# Tuning a nanobody against a DUF982 domain-containing protein

The target is a DUF982 domain-containing protein from Rhizobiaceae.

Target sequence: MTDEQKTSPDSAEIRLSPDEAVVLFELLSRWSEENVAPTPDAACFESTAECAVLLGLLAGLQKQLVAPFREDYAAIVKAARRRLVPSWDYADLRG

Starting nanobody, numbered sequentially along its chain: EVQLLESGGGEVQPGGSLRLSCAASGFTVSKSWMSWYRQAPGKQREWVSIILNLGTPYYAESVKGRFTISRDNAKNTLYLQMSSLRAEDTAVYYCARYGRGSDSFISEEAADYWGQGTLVTVKP

Folding the sequences together gives this model.
């Protein structure tokens, strides 16, 4: 739905901090690349639409982020993860 | 079992164009991050371009606007269209698959598989 719903009242804008954006980019990149890391198996999803949403988010991050191409990118990721861990008291997605 | 085979190199006059190809087997190009690197005589190998698995391309500043990375998913093949070629573009060009083994995406240590290279010579 494009022009008919161009400013859909139900659309969402989500703002990620620089740290959140980099951490999410790394997660989705690992999951979407062939033979790089374990990816959630099919049982984790109720619809391929969920996979499409995640890949769409990754595509957006790929177009916006410049940090992945810095020489110190691995250090940027490591520091972002450290800063976010104290803000989030979860061991897994179930809390 | 992963193989990368470059072709399309040759001699060209300044300002000319060439299209490099990299035929891949043993993995899926469209599910990988794929790069081009080059090495001029007596110099270190340098990153030229990368295309991410969802099709987003990036370029080294020295080639931006002149080179275009692309792929043909049905043929499992990566391309580098080079135009406005200059003498400093003379090098052996390598395609590579990103393997996440480095501190930087553009470091040559980031690649886990390499082709044999194809020579591009831009006449003075």
């Amino acid at each position: 739905m494009t022009d008919e719903q161009k400013t859909s009242p139900d659309s969402a804008e989500i703002r990620l901090s620089p740290d959140e954006a980099v951490v999410l980019f790394e997660l989705l990149s690992r999951w979407s690349e062939e033979n790089v890391a374990p990816t959630p198996d099919a049982a984790c999803f109720e619809s391929t639409a969920e996979c499409a949403v995640l890949l769409g988010l990754l595509a957006g991050l790929q177009k916006q982020l410049v940090a992945p191409f810095r020489e110190d990118y691995a250090a940027i990721v490591k520091a972002a993860r450290r800063r976010l861990v104290p803000s989030w008291d979860y061991a897994d997605l179930r809390g | 079992e992963v193989q990368l085979l470059e072709s399309g190199g040759g001699e060209v006059q300044p300002g000319g164009s060439l299209r490099l190809s990299c035929a891949a087997s043993g993995f899926t190009v469209s599910k990988s991050w794929m790069s081009w690197y080059r090495q001029a005589p007596g110099k270190q190998r340098e990153w030229v371009s990368i295309i991410l698995n969802l099709g987003t391309p990036y370029y080294a500043e020295s080639v931006k606007g002149r080179f275009t990375i692309s792929r043909d998913n049905a043929k499992n093949t990566l391309y580098l269209q080079m135009s406005s070629l200059r003498a400093e573009d003379t090098a052996v060009y390598y395609c590579a698959r990103y393997g996440r083994g480095s501190d930087s995406f553009i470091s040559e240590e980031a690649a886990d598989y390499w082709g044999q290279g194809t020579l591009v010579t831009v006449k003075p």

All structures and binding effects described here are computed, not measured.

## 1. L52Y/T56A

In the nanobody's CDR2, L52 rests on target Q62 and F69, and T56 hydrogen-bonds to Q62. What happens with L52Y/T56A?

Result: The mutant ranks higher and becomes the running best. Y52 also reaches target F25, while A56 touches Q62 without the hydrogen bond. The ring may suit this aromatic patch, though neither swap is tested alone.

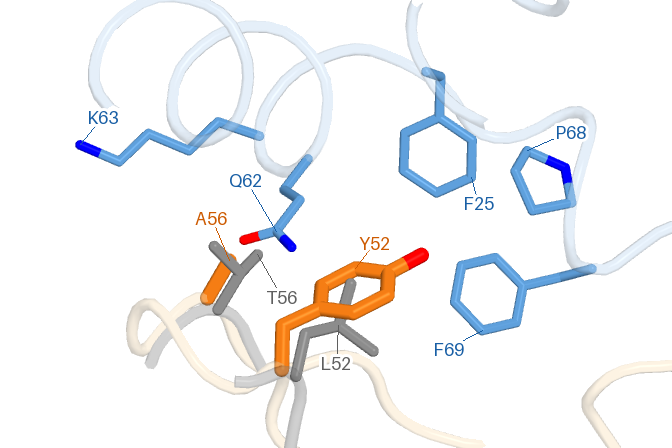
L52Y/T56A near target F25, Q62 and F69, with old side chains gray, new ones orange and target residues blue. In every panel, a dashed line is a polar contact in that particular model; the text goes by what most predictions agree on, which may be fewer bonds.

## 2. Y52N/F105L

Binder Y52 shares target F25 and F69 with CDR3's F105, which also meets target P68 and Y73. How does Y52N/F105L fare?

Result: It is strongly disfavored by the calculation, which finds no reliable binding arrangement. Removing both rings may leave too little nonpolar surface.

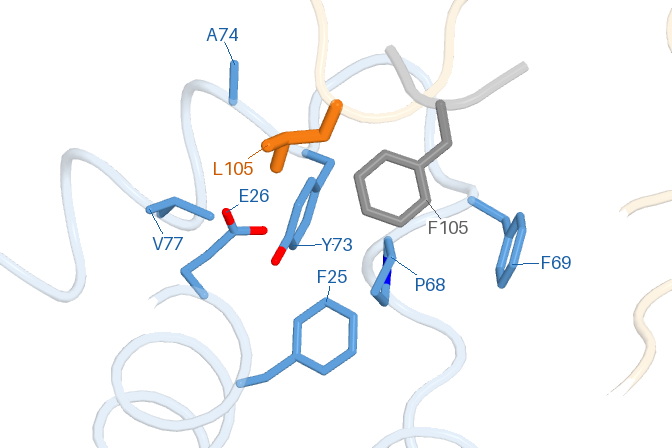
F105L overlaid on the earlier pose, near target F25, P68, F69 and Y73.

## 3. F105L/E109A

Binder F105 covers that same patch, while CDR3's E109 makes no lasting target contact. What about F105L/E109A?

Result: Predicted affinity rises, and both swaps carry forward. L105 packs against target P68 and F69 and forms a backbone hydrogen bond with P68. Binder S104 gains bonds to the backbone of target F69 and R70. Leucine may let the loop settle closer; A109 stays off the interface but could contribute by removing negative charge.

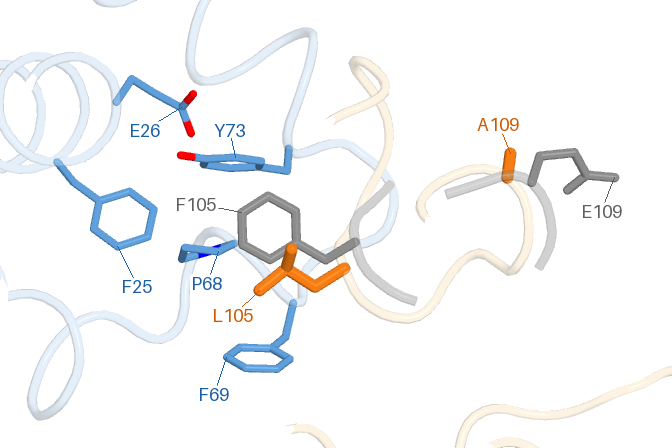
F105L/E109A, shown with target F25, P68, F69 and Y73.

## 4. Y52F/S102T

Binder Y52 now touches target F25 and Q62, and CDR3's S102 touches target A74. Does Y52F/S102T change anything?

Result: It ranks about the same, so the running best stays. F52 meets target Q62 and F69, and T102 spreads onto target Y73 and V77. The tyrosine hydroxyl appears dispensable.

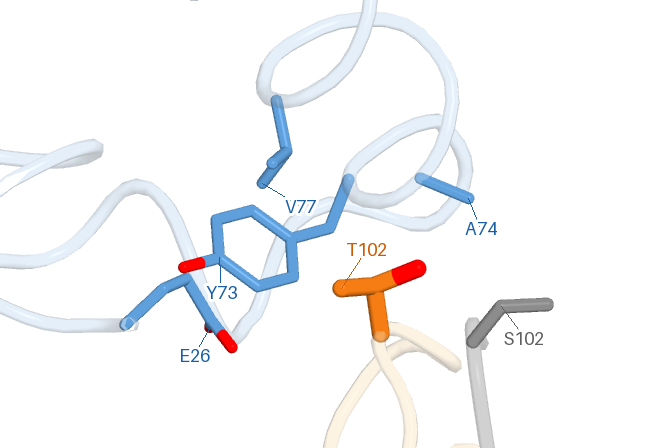
S102T near target Y73, A74 and V77.

## 5. Y52L/I106S

With binder Y52 on target F25 and Q62, and CDR3's I106 on target F69, what does Y52L/I106S do?

Result: Predicted affinity falls sharply. L52 keeps only Q62, and S106 merely grazes F69. Both swaps remove nonpolar bulk, which probably loosens the packing.

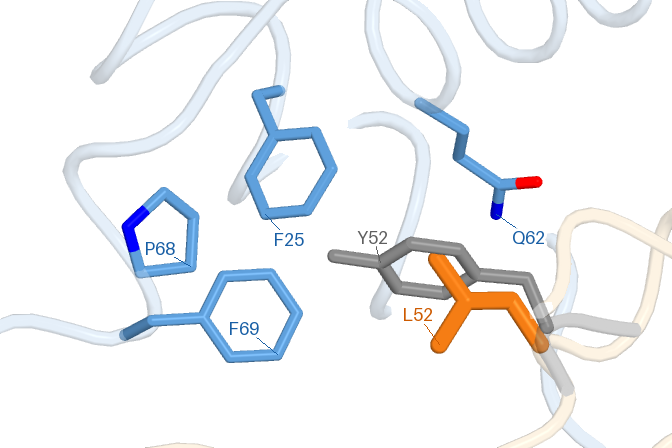
Y52L near target F25, Q62 and F69.

## 6. T28N/R100Y

CDR1's T28 hydrogen-bonds to target E34, while CDR3's R100 forms salt bridges with target E26 and E33. Where does T28N/R100Y rank?

Result: Far lower, with no dependable model of the complex. Losing a positive charge beside these glutamates is a plausible cause, although T28N may share the blame.

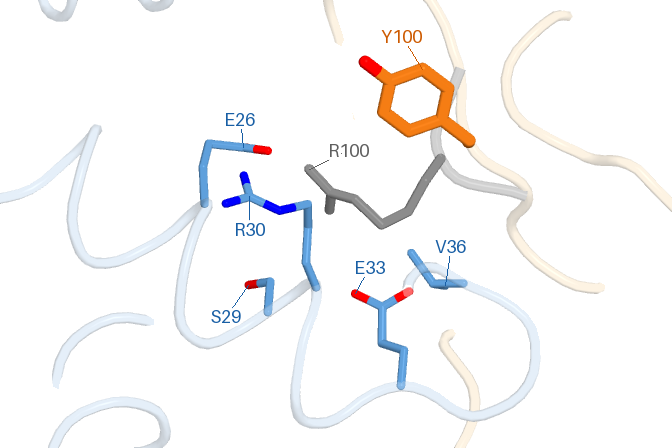
R100Y overlaid on the earlier pose, near target E26, E33 and V36.

## 7. Y58H/E108P

CDR2's Y58 bonds to the backbone of target Q62 and K63 and leans on F69; CDR3's E108 has no stable partner on the target. What follows from Y58H/E108P?

Result: The calculation favors this mutant, making it the running best. H58 keeps the Q62 bond and F69 contact. Binder Y52 regains target F69 and binder S102 bonds to target E26, though other hydrogen bonds disappear. P108 makes no steady contact but might stiffen the loop. The contacts alone do not explain the gain.

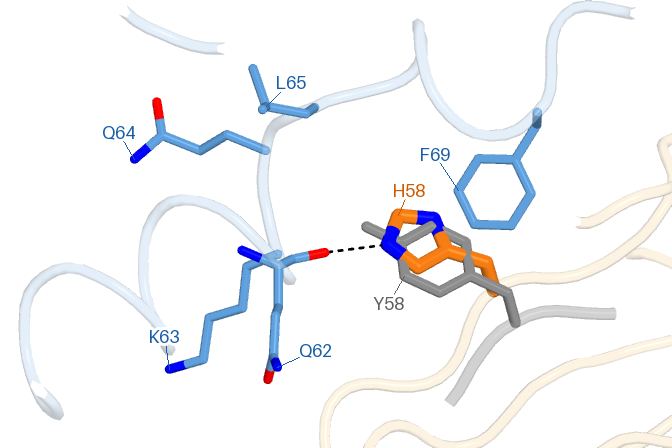
Y58H near target Q62, K63 and F69.

## 8. R100K/S104F

Binder R100 now pairs with target E33 and lies against R30 and V36. Binder S104 bonds to target R70's backbone and touches E71. How is R100K/S104F received?

Result: It ranks much lower, and the nanobody shifts position. K100 holds no steady contact, and F104 only brushes target R81. Lysine may lack arginine's broad bonding surface, or phenylalanine may not fit serine's place.

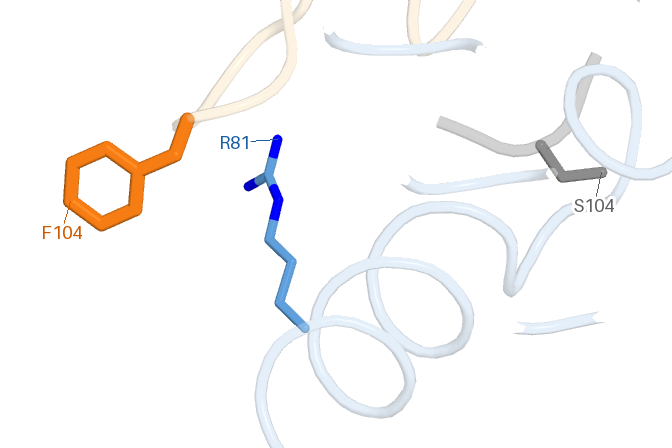
S104F near target R81, with the old binder overlaid on the new pose.

## 9. Y52Q/I106M

Binder Y52 contacts target F25, Q62 and F69, and binder I106 contacts target F69 and E71. What comes of Y52Q/I106M?

Result: Predicted affinity falls steeply. Q52 bonds to target Q62's backbone but leaves both phenylalanines, and M106 retains only F69. A hydrogen bond seems a poor substitute for ring packing here.

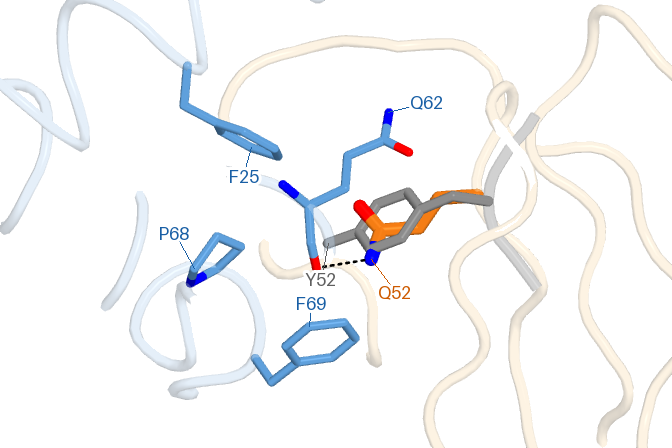
Y52Q near target F25, Q62 and F69.

## 10. R100D/I106E

Binder R100 forms its salt bridge with target E33, and binder I106 sits against target F69 and E71. What if both become acidic, in R100D/I106E?

Result: The calculation strongly disfavors the pair and cannot place the nanobody with confidence. Repulsion from target E33 and E71 is a likely reason.

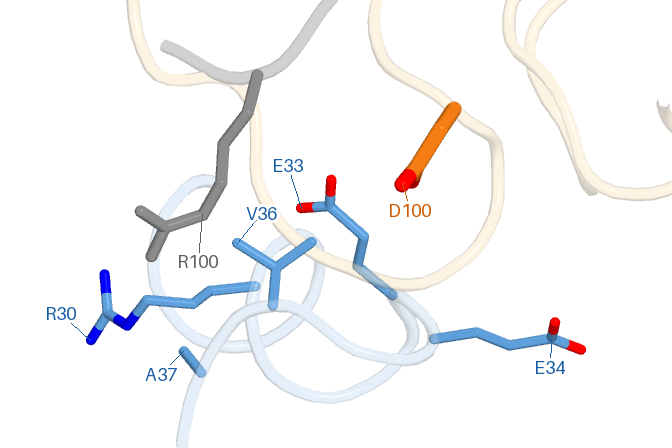
R100D overlaid on the earlier pose, near target R30, E33 and V36.

## 11. Y52R/G101I

Binder Y52 spans target F25, Q62 and F69, while CDR3's G101 scarcely reaches target E26. How does Y52R/G101I compare?

Result: It ranks far below the running best. I101 gains target V36, but R52 loses the phenylalanines while bonding to Q62's backbone. Charge probably suits that patch poorly, and replacing glycine may also strain the loop.

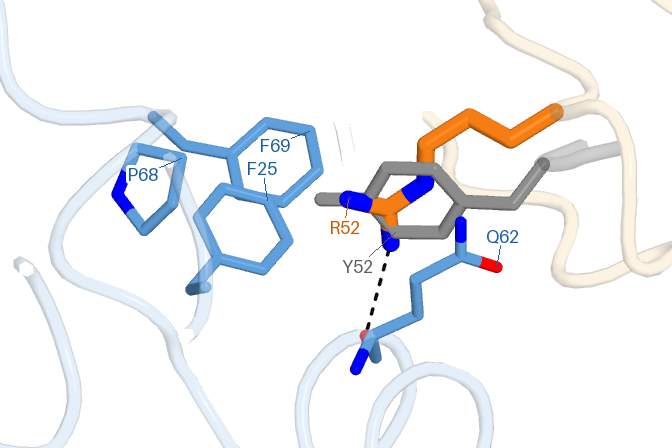
Y52R near target F25, Q62 and F69.

## 12. L54I/L105I

CDR2's L54 nestles against target L58, A59 and Q62, and binder L105 against target P68 and F69. Does moving the side-chain branches with L54I/L105I matter?

Result: Predicted affinity falls. Both isoleucines keep those contacts, and I54 adds target L55, so their contacts offer no clear explanation. Branching nearer the backbone may fit these loops less well.

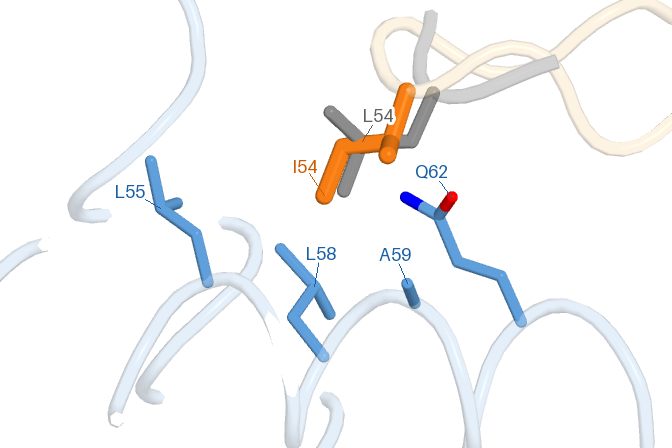
L54I near target L55, L58, A59 and Q62.

## 13. W33F/L54F

CDR1's W33 lies on target F25 and S29, and binder L54 on target L58, A59 and Q62. What is the effect of W33F/L54F?

Result: The mutant is heavily disfavored by the calculation. F33 touches target E33 instead of F25 and S29, and F54 trades target Q62 for L55. The smaller ring at 33 may fall short, or the larger residue at 54 may crowd the helix.

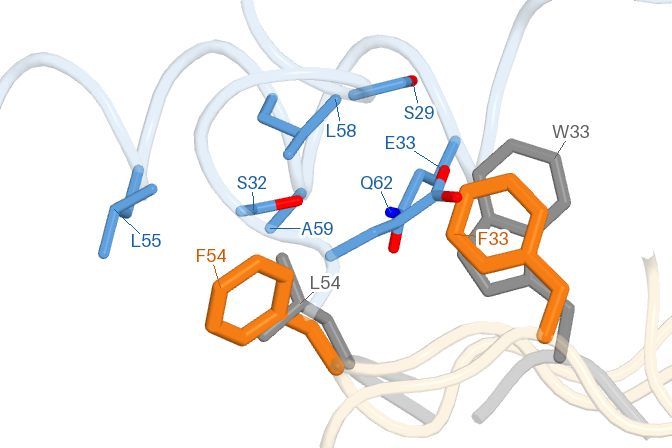
W33F/L54F near target S29, E33, L55, L58 and Q62.

## 14. W33Y/Y52L

Binder W33 and Y52 both press on target F25. How does W33Y/Y52L perform?

Result: Predicted affinity falls a long way. Y33 bonds to target S29 and touches E33, while L52 meets only target Q62. Neither reaches F25, suggesting that the shared aromatic packing matters.

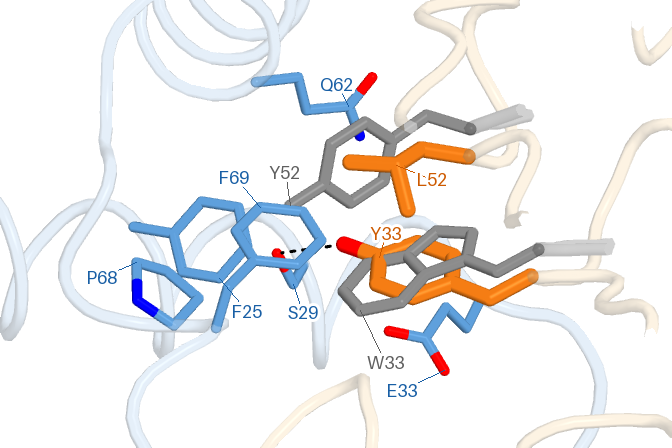
W33Y/Y52L near target F25, S29, E33 and Q62.

## 15. R100W/S104W

Binder R100 engages target R30, E33 and V36, and binder S104 engages target R70 and E71. What do the large rings of R100W/S104W bring?

Result: The mutant ranks far lower and docks differently. W100 keeps arginine's neighbors without the salt bridge, and W104 moves to target R30, V36 and A37. Lost charge, added bulk or both probably displace CDR3.

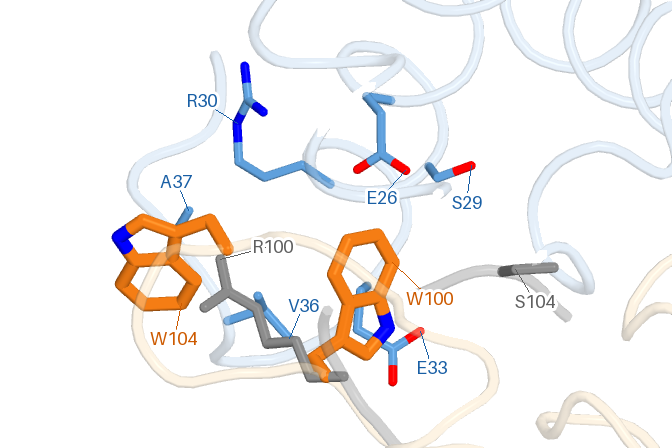
R100W/S104W near target R30, E33, V36 and A37, with the old binder overlaid on the new pose.

## 16. N53I/H58R

In CDR2, N53 hydrogen-bonds to target Q62, while H58 bonds to Q62's backbone and touches target F69. Where does N53I/H58R land?

Result: Far below the running best in the ranking. R58 preserves histidine's contacts, but I53 loses its bond and only skims target S32. Binder Y52 and L54 also lose packing, so N53 may help position its neighbors.

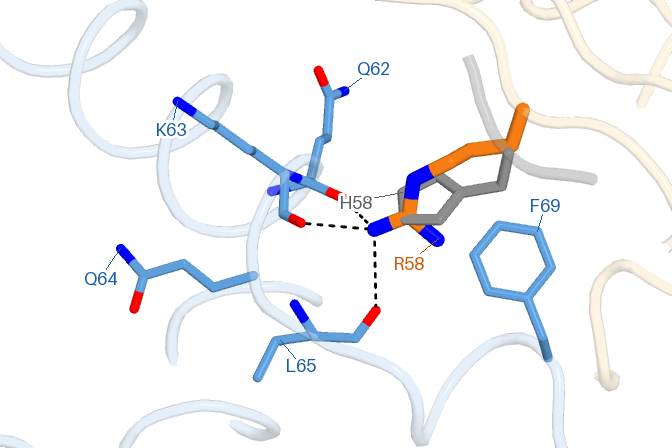
H58R near target Q62, K63 and F69.

## 17. W33T/S102L

Binder W33 covers target F25 and S29, and binder S102 bonds to target E26. What does the calculation make of W33T/S102L?

Result: It is strongly disfavored, and the binding orientation changes. T33 hydrogen-bonds to target E33, while L102 finds no lasting partner. Losing tryptophan's broad face is a plausible cause, though the swaps cannot be separated.

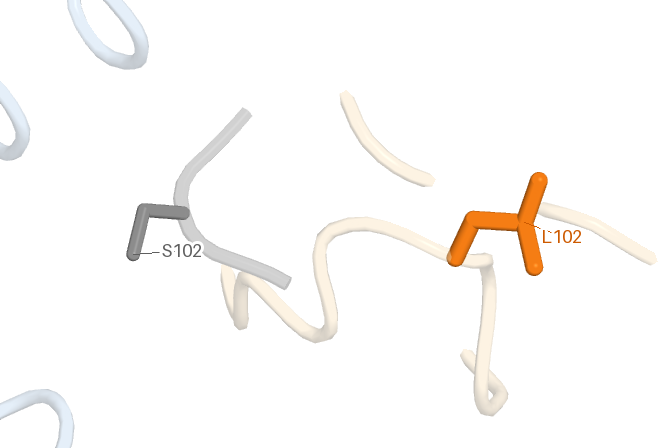
S102L with the old binder overlaid on the new pose and no target residue close enough to draw.

## 18. S102R/I106R

With binder S102 bonded to target E26, and binder I106 against target F69 and E71, how does S102R/I106R fare?

Result: Predicted affinity is essentially unchanged, and the swaps are not kept. R102 forms a salt bridge with target E33, while R106 packs against F69 and bonds to its backbone. These gains may simply offset the lost E26 and E71 contacts.

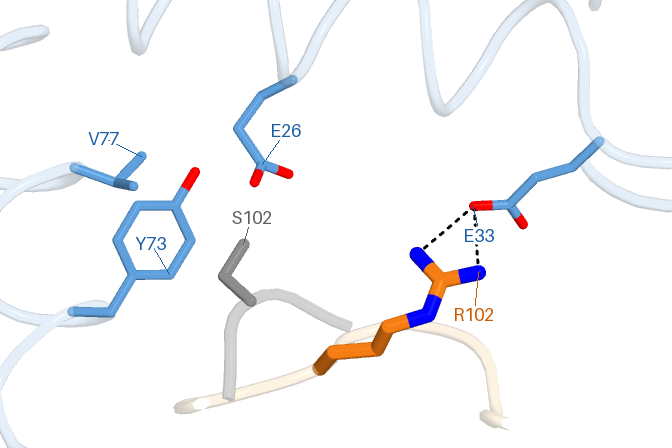
S102R near target E26, E33, Y73 and V77.

## What the predictions favor

The overall best is mutant 7, which carries L52Y/T56A/Y58H/F105L/E108P/E109A and ranks far higher than the start.

Final sequence: EVQLLESGGGEVQPGGSLRLSCAASGFTVSKSWMSWYRQAPGKQREWVSIIYNLGAPHYAESVKGRFTISRDNAKNTLYLQMSSLRAEDTAVYYCARYGRGSDSLISPAAADYWGQGTLVTVKP

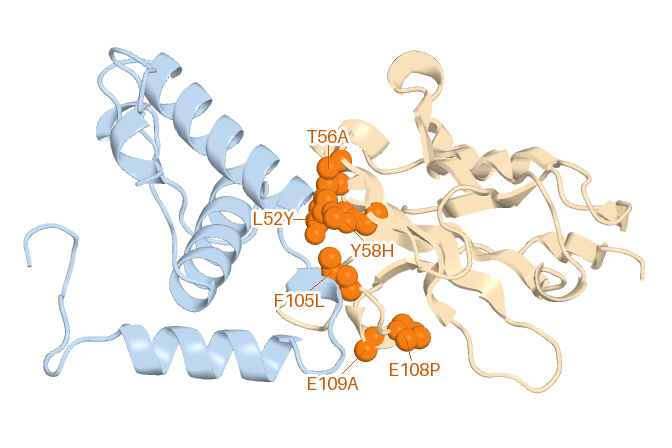
The final complex, with the target pale blue, the binder pale orange and side chains that differ from the start as orange spheres.

Because the swaps come in pairs, preferences at single positions are inferences. The predictions chiefly favor nonpolar cover over target F25 and F69. That means tryptophan at binder position 33 and tyrosine or phenylalanine at 52, supported by binder W47, I50, H58 and I106. Leucine is preferred at binder position 54, against the target helix bearing L58 and A59, and at 105, whose backbone bonds to target P68.

Around this core, they favor arginine at binder position 100 to pair with target E33, hydrogen bonds from binder N53 and H58 to target Q62, and a small polar residue at binder position 104 beside target R70 and E71. Binder positions 102 and 106 allow some variation, including arginine at both.

The predictions argue against nonaromatic residues at binder position 52, smaller side chains at 33, bulky rings at 104 and acidic residues facing the target's glutamates.